User: Which surface does my nanobody cover on its target, a Gfo/Idh/MocA family protein from Campylobacter jejuni?

Target: MGNVAFLGAGAIASKVAPMLKQAGFTPYAVGSLSNAKEFASAYGFSKFYTNYEELVKDENIDLVYINTPHSLHYSHIKLCLQNAKMCFVKSLLH

Starting nanobody: QVQLVESGGGLVQAEGSLRLSCLVSGDISSIYSLGWYRQAPGKQREFVARILSIGITAYADSVRGRFTISKDNSKKTLYLQMGSLQPEDTAVYYCRLFNFNVYWGQGTQVTVSS

Co-folded model of the target and the binder:
């Protein structure tokens, strides 16, 4: 399975991280302004970033999972594609 | 499963050109990205270029402007056109495929003499 990076380390990311491991992906990196290190340690990510622009330049990343608030999704998708990273966006919760 | 076979490596003079090919075979019903990596003697394997299934490309700074990644879906082949080759480009070049699983080719040697 490939190396997955998270944009976001909030409530959505906390729900997705265990499901990612159960699906067999490698939790590689997580980005967040404030709690990326703690999130990485708690959920077994190998690296953390406090800057999304630095994260998307990491050439060991295969897939970016976007767990940020809905209003930021366009800019985060654009950031991933500008760095030739495949990305999935967490859909709206019911 | 997916198999990757590189070809096109060899010995070339500085400022010369080579085109590497990577033939993709097996179950290729879903490919998210294809790429080239290289490993010089005594160094870690490093990223060279990537192409997404949708055609967006990225390059390492050291090769931007000199190398071009492309693919031919009908031939199931990934290419790396390498121009203005320099001795520091000497390495084993590997094809890589990501489709949730990761696949590597065996590598092809490129040697650039001064």
């Amino acid at each position: 399975m490939g190396n997955v990076a998270f944009l976001g380390a909030g409530a959505i990311a906390s729900k997705v991280a265990p499901m990612l491991k159960q699906a067999g992906f490698t939790p590689y990196a997580v980005g967040s302004l404030s709690n990326a290190k703690e999130f990485a340690s708690a959920y077994g990510f190998s690296k953390f970033y406090t800057n999304y622009e630095e994260l998307v330049k990491d050439e060991n990343i295969d897939l970016v999972y976007i767990n940020t608030p809905h209003s930021l999704h366009y800019s985060h998708i654009k950031l991933c594609l500008q760095n030739a990273k495949m990305c999935f966006v967490k859909s709206l919760l019911h | 499963q997916v198999q990757l076979v590189e070809s096109g490596g060899g010995l070339v003079q500085a400022e010369g050109s080579l085109r590497l090919s990577c033939l993709v075979s097996g179950d290729i019903s879903s490919i998210y990205s294809l790429g080239w990596y290289r490993q010089a003697p005594g160094k870690q394997r490093e990223f060279v270029a990537r192409i997404l299934s949708i055609g967006i490309t990225a390059y390492a700074d050291s090769v931007r402007g000199r190398f071009t990644i492309s693919k031919d879906n009908s031939k199931k082949t990934l290419y790396l056109q390498m121009g203005s080759l320099q001795p520091e480009d000497t390495a084993v070049y590997y094809c890589r495929l990501f489709n949730f699983n990761v696949y590597w080719g065996q590598g092809t040697q490129v040697t650039v003499s001064s």

Model: It covers the target's acidic loop residues E59 and D62, and a largely nonpolar patch including G2, F25, L63, L81, A84, M86 and F88. Numbering is sequential along each chain. All structures and outcomes here are predictions, with nothing measured experimentally. Each step is compared with the template, the best design so far.

User: The binder's framework residue A58 grazes target N83 and A84. Does A58V improve binding?

Model: No, predicted binding is worse. No reliable pose emerges; perhaps branched valine crowds this edge.

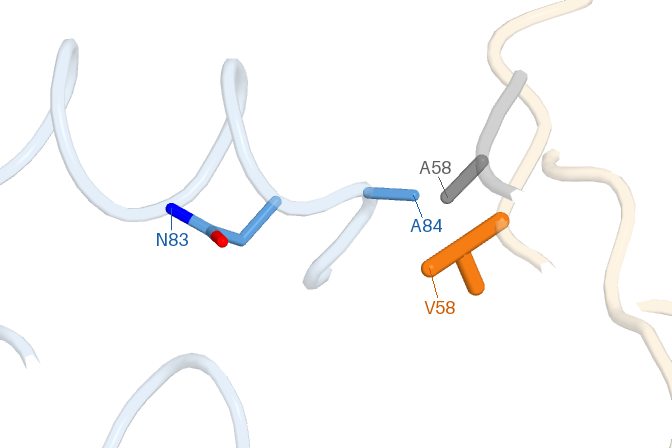
A58V beside target N83 and A84, with the old side chain gray, the new orange and target residues blue. The close-ups each come from a single predicted structure, whose polar contacts are dashed; some don't hold up in repeat predictions, and the text doesn't count them.

User: R50 in CDR2 forms a salt bridge with target E59, hydrogen-bonds to A84's backbone and rests against the similarly charged K85. Does binding survive R50I intact?

Model: No, it is predicted to weaken sharply. The variant cannot be placed confidently, probably because isoleucine supplies neither polar interaction.

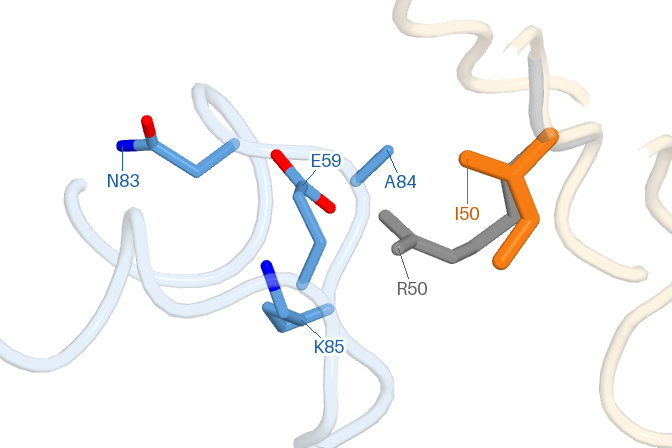
R50I laid onto the template's pose, near target E59, A84 and K85.

User: L52 in CDR2 lies against target A84 and M86. I need a binder at least as good as the template. Does L52S clear that bar?

Model: No, it falls far short in the prediction. Its pose is uncertain, but small, polar serine likely leaves this nonpolar spot uncovered.

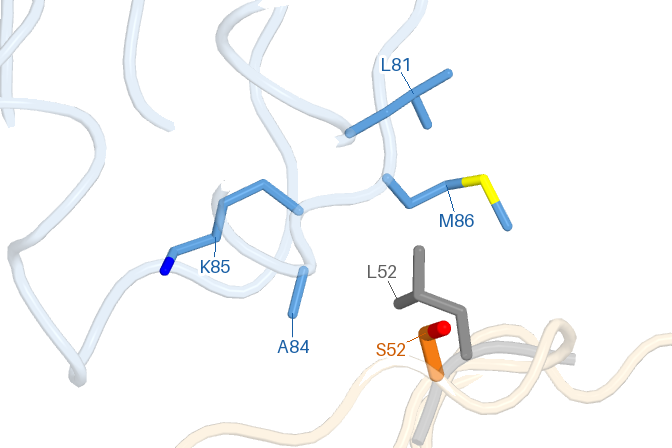
L52S with target L81, A84, K85 and M86.

User: R96 in CDR3 makes a salt bridge with target D62. Tell me if R96A compromises binding.

Model: Yes, modelled binding suffers badly. There is no dependable pose, plausibly because alanine cannot pair with the aspartate.

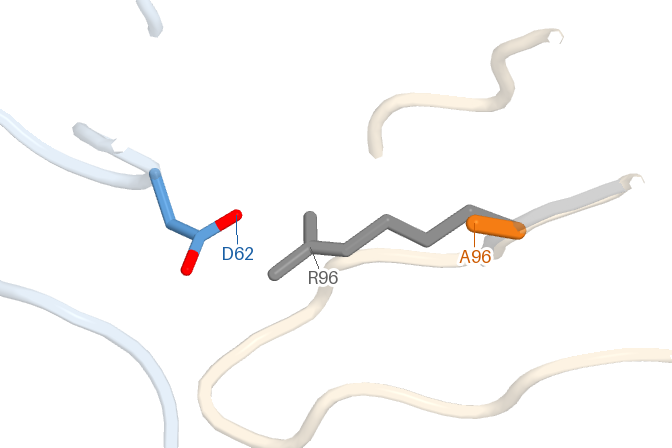
R96A overlaid on the template's pose, beside target D62.

User: I56 in CDR2 touches target L81 and A84. Is the I56W variant a weaker or stronger partner?

Model: Apparently neither, by prediction, so the template stays. Tryptophan keeps both contacts and adds target Q82, suggesting room for a ring beside this helix.

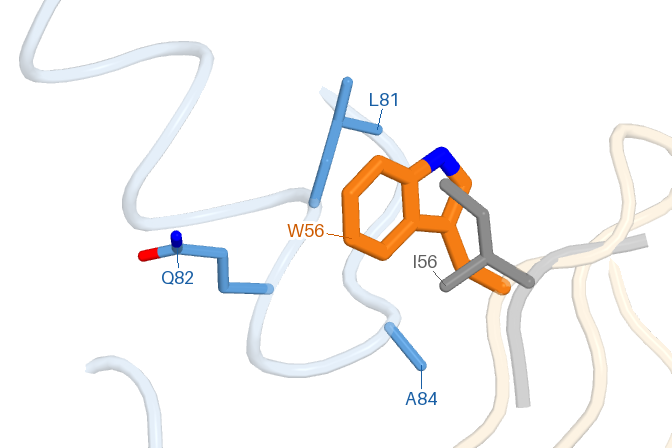
I56W with target L81, Q82 and A84.

User: Back at binder R50, the partner of target E59, does R50E improve binding?

Model: No, computed binding is far worse, with no convincing pose. Glutamate would presumably repel E59, and nearby target K85 seems unable to compensate.

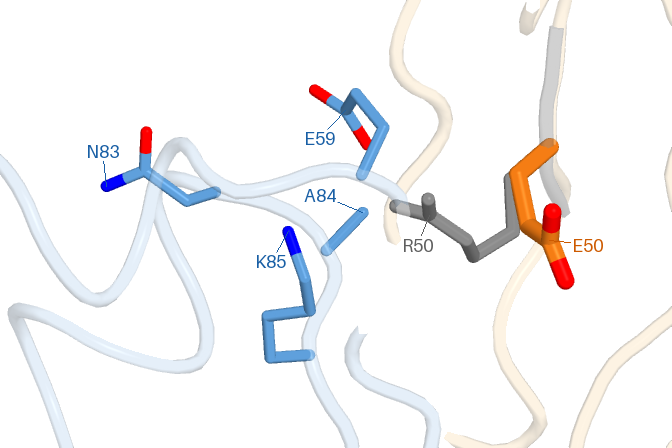
R50E superimposed on the template's pose, near target E59 and K85.

User: F98 in CDR3 nestles against target G2, D62 and L63. Does binding survive F98K intact?

Model: No, a large loss is predicted. The new contacts are unresolved, but a possible charge pair with D62 seems a poor trade for the ring's packing.

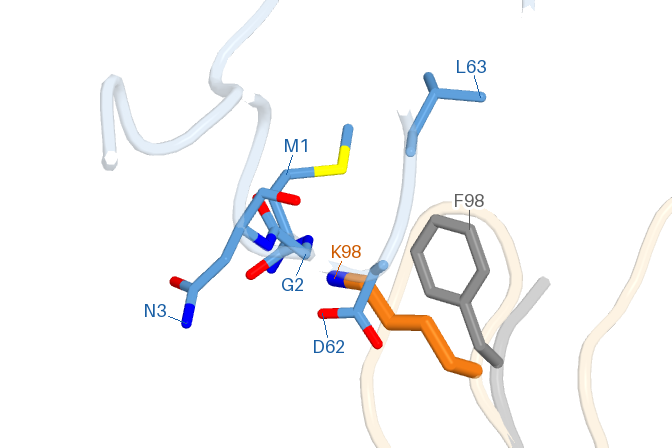
F98K laid onto the template's pose, near target G2, D62 and L63.

User: F98W puts a larger ring at that site by target G2, D62 and L63. Is it at least as good as the template?

Model: Yes, it roughly matches in predicted binding, though it is not carried forward. Tryptophan hydrogen-bonds to target M1's backbone and contacts D62, L63 and M86, perhaps offsetting the lost G2 contact.

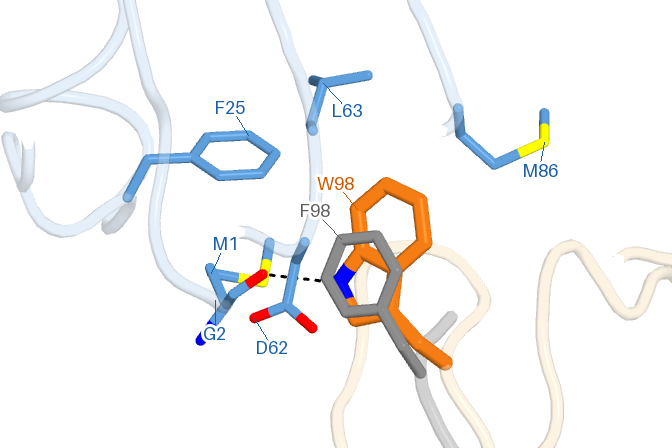
F98W with target M1, D62, L63 and M86.

User: R50M replaces the binder arginine that engages target E59, A84 and K85. Tell me if it compromises binding.

Model: Yes, severely, according to the prediction. No trustworthy pose results, which suggests that a long, flexible chain is insufficient without arginine's charge and hydrogen bonding.

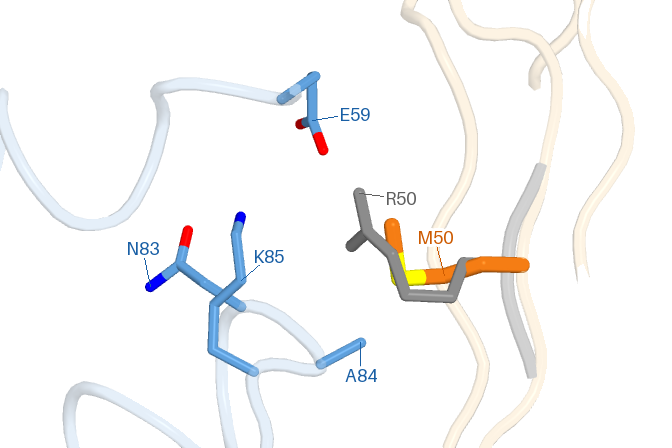
R50M overlaid on the template's pose, near target E59, A84 and K85.

User: Binder I56 still meets target L81 and A84. Is the I56Y variant a weaker or stronger partner?

Model: Stronger, it appears from the prediction, and it becomes the template. Tyrosine keeps only the L81 contact, while binder I54 gains target L81 and binder Y32 gains target F88. Since tryptophan is neutral here, the benefit may come from a subtle resettling of the interface more than from a ring as such.

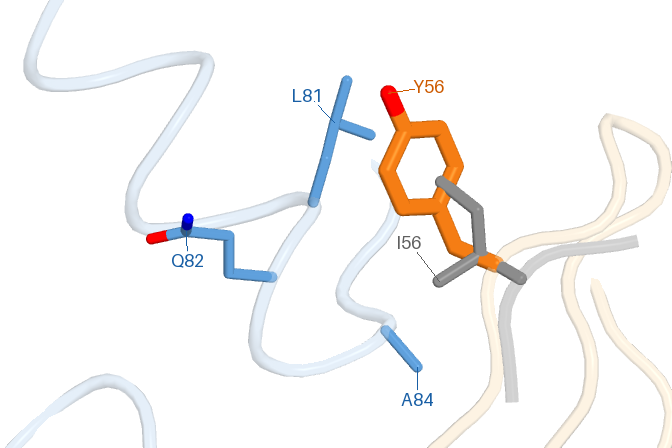
I56Y with target L81, Q82 and A84.

User: In this template, binder F98 contacts target G2, D62 and L63. Does F98E improve binding?

Model: No, binding is expected to be much worse. The pose is unclear; glutamate probably sacrifices packing and repels D62 as well.

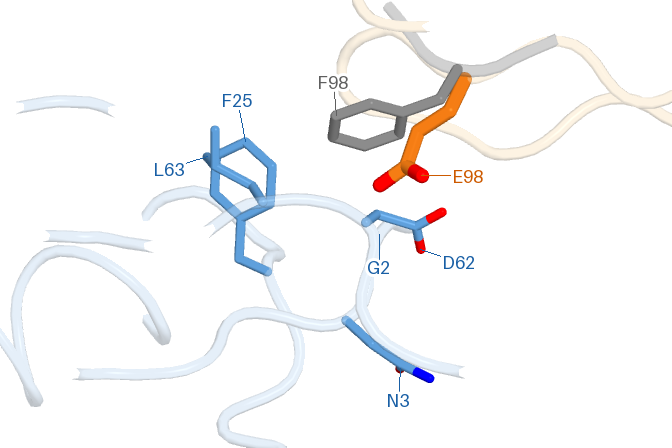
F98E superimposed on the template's pose, near target G2, D62 and L63.

User: V102 in CDR3 only skims target M1, G2 and D62. Does binding survive V102I intact?

Model: Yes, predicted binding is about the same, and the template keeps valine. Isoleucine brushes the same residues, while binder Y56 picks up target A84. This position seems too peripheral for one extra carbon to matter.

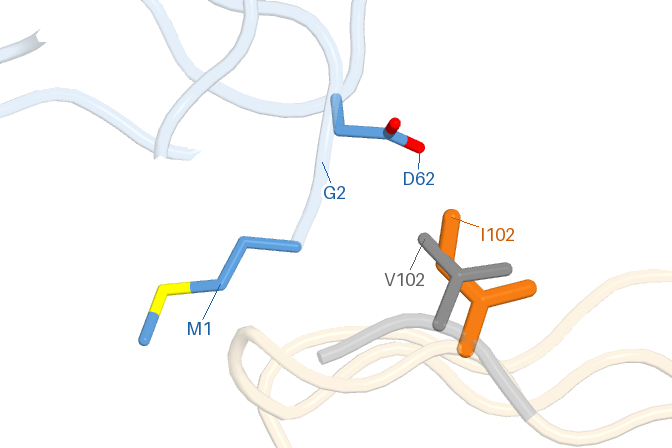
V102I with target M1, G2 and D62.

User: F100 in CDR3 currently leans on target F25. Does F100W meet the template's standard?

Model: Yes, it is modelled as about equal, and is not adopted. Tryptophan touches target F25, L63 and F88, and its backbone hydrogen-bonds to that of G2. The contacts do not explain why no gain follows.

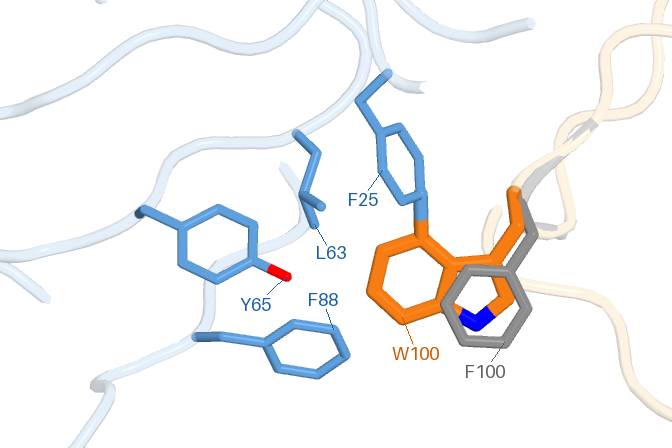
F100W with target F25, L63, Y65 and F88.

User: Binder R96 remains paired with target D62. Tell me if R96N compromises binding.

Model: Yes, predicted binding drops steeply, leaving no credible pose. Asparagine is polar yet fares like alanine, so arginine's charge and reach are probably what count.

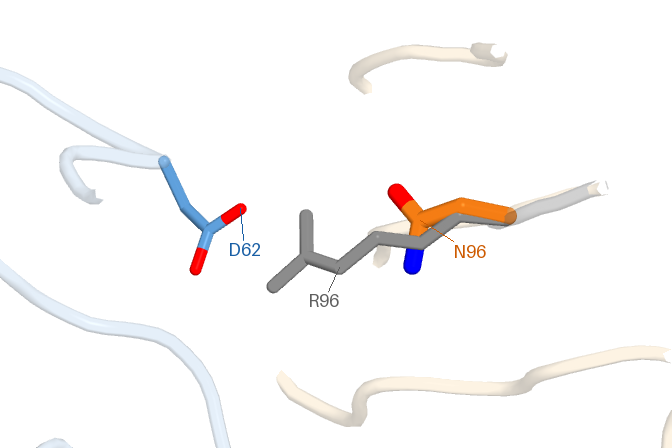
R96N laid onto the template's pose, beside target D62.

User: F98R replaces the binder's ring against target G2, D62 and L63. Is that a weaker or stronger partner?

Model: Much weaker, the prediction indicates, and its placement is unreliable. As with lysine and glutamate, a charged chain seems unable to stand in for a flat, nonpolar face.

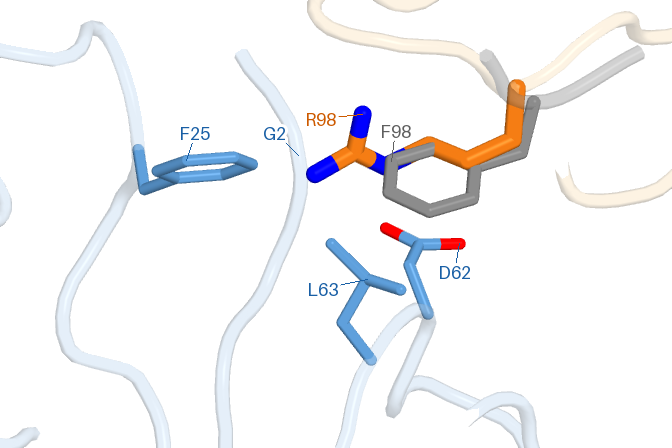
F98R with target G2, F25, D62 and L63.

User: Y32 in CDR1 sits against target M86 and F88. Does Y32N improve binding?

Model: Yes, predicted binding improves, making Y32N+I56Y the template. Asparagine hardly reaches target M86, but binder S33 and F98 now contact that methionine as binder L52 releases it. Binder Y56 also gains target A84. Removing the bulky ring may let the other side chains settle closer.

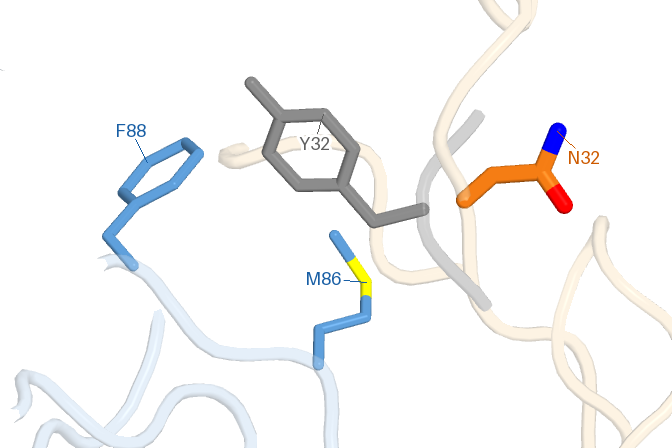
Y32N with target M86 and F88.

User: Binder F98 now touches target M86 as well as G2, D62 and L63. Does binding survive F98W intact in this setting?

Model: No, it is predicted to weaken, so phenylalanine stays. Tryptophan again hydrogen-bonds to target M1's backbone and contacts D62, L63 and M86. Binder L52 regains M86, and binder F100 gains a backbone hydrogen bond with M1. However, binder S33, Y56 and F100 lose target M86, A84 and L63, respectively. The larger ring, tolerated earlier, may disrupt the arrangement reached with Y32N+I56Y.

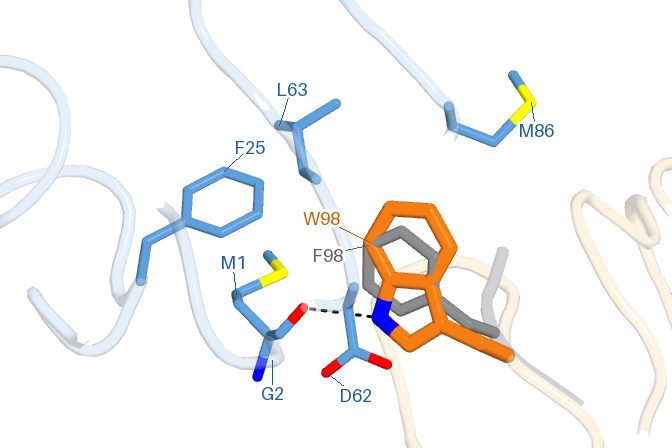
F98W in the Y32N+I56Y template, with target M1, D62, L63 and M86.

User: Which design comes out best overall?

Model: Y32N+I56Y, which is predicted to bind far better than the starting nanobody. Confidence in its modelled interface is moderate.

Final nanobody: QVQLVESGGGLVQAEGSLRLSCLVSGDISSINSLGWYRQAPGKQREFVARILSIGYTAYADSVRGRFTISKDNSKKTLYLQMGSLQPEDTAVYYCRLFNFNVYWGQGTQVTVSS

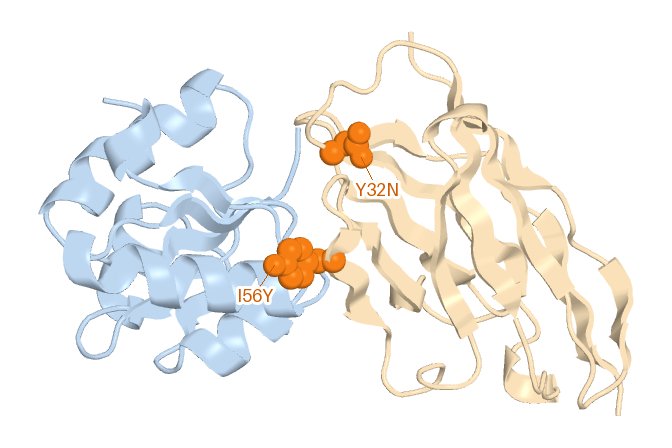
The whole final complex, with the target pale blue, the binder pale orange and the substituted side chains N32 and Y56 as orange spheres.

User: What does this target want from a binder?

Model: The predictions favor arginines at binder positions 50 and 96, paired with target E59 and D62. Beside them they favor nonpolar packing: binder L52 against target A84 and K85, and binder F98 against target G2, D62, L63 and M86. At binder position 100, either phenylalanine or tryptophan suits the patch around target F25. Tyrosine is preferred at 56, next to target L81, and asparagine over tyrosine at 32, apparently leaving room around target M86.

They argue against neutralizing either arginine, reversing the charge at 50, shrinking 52 to serine, placing valine at 58 or putting either charge at 98. Even tryptophan at 98 is disfavored once Y32N+I56Y is in place.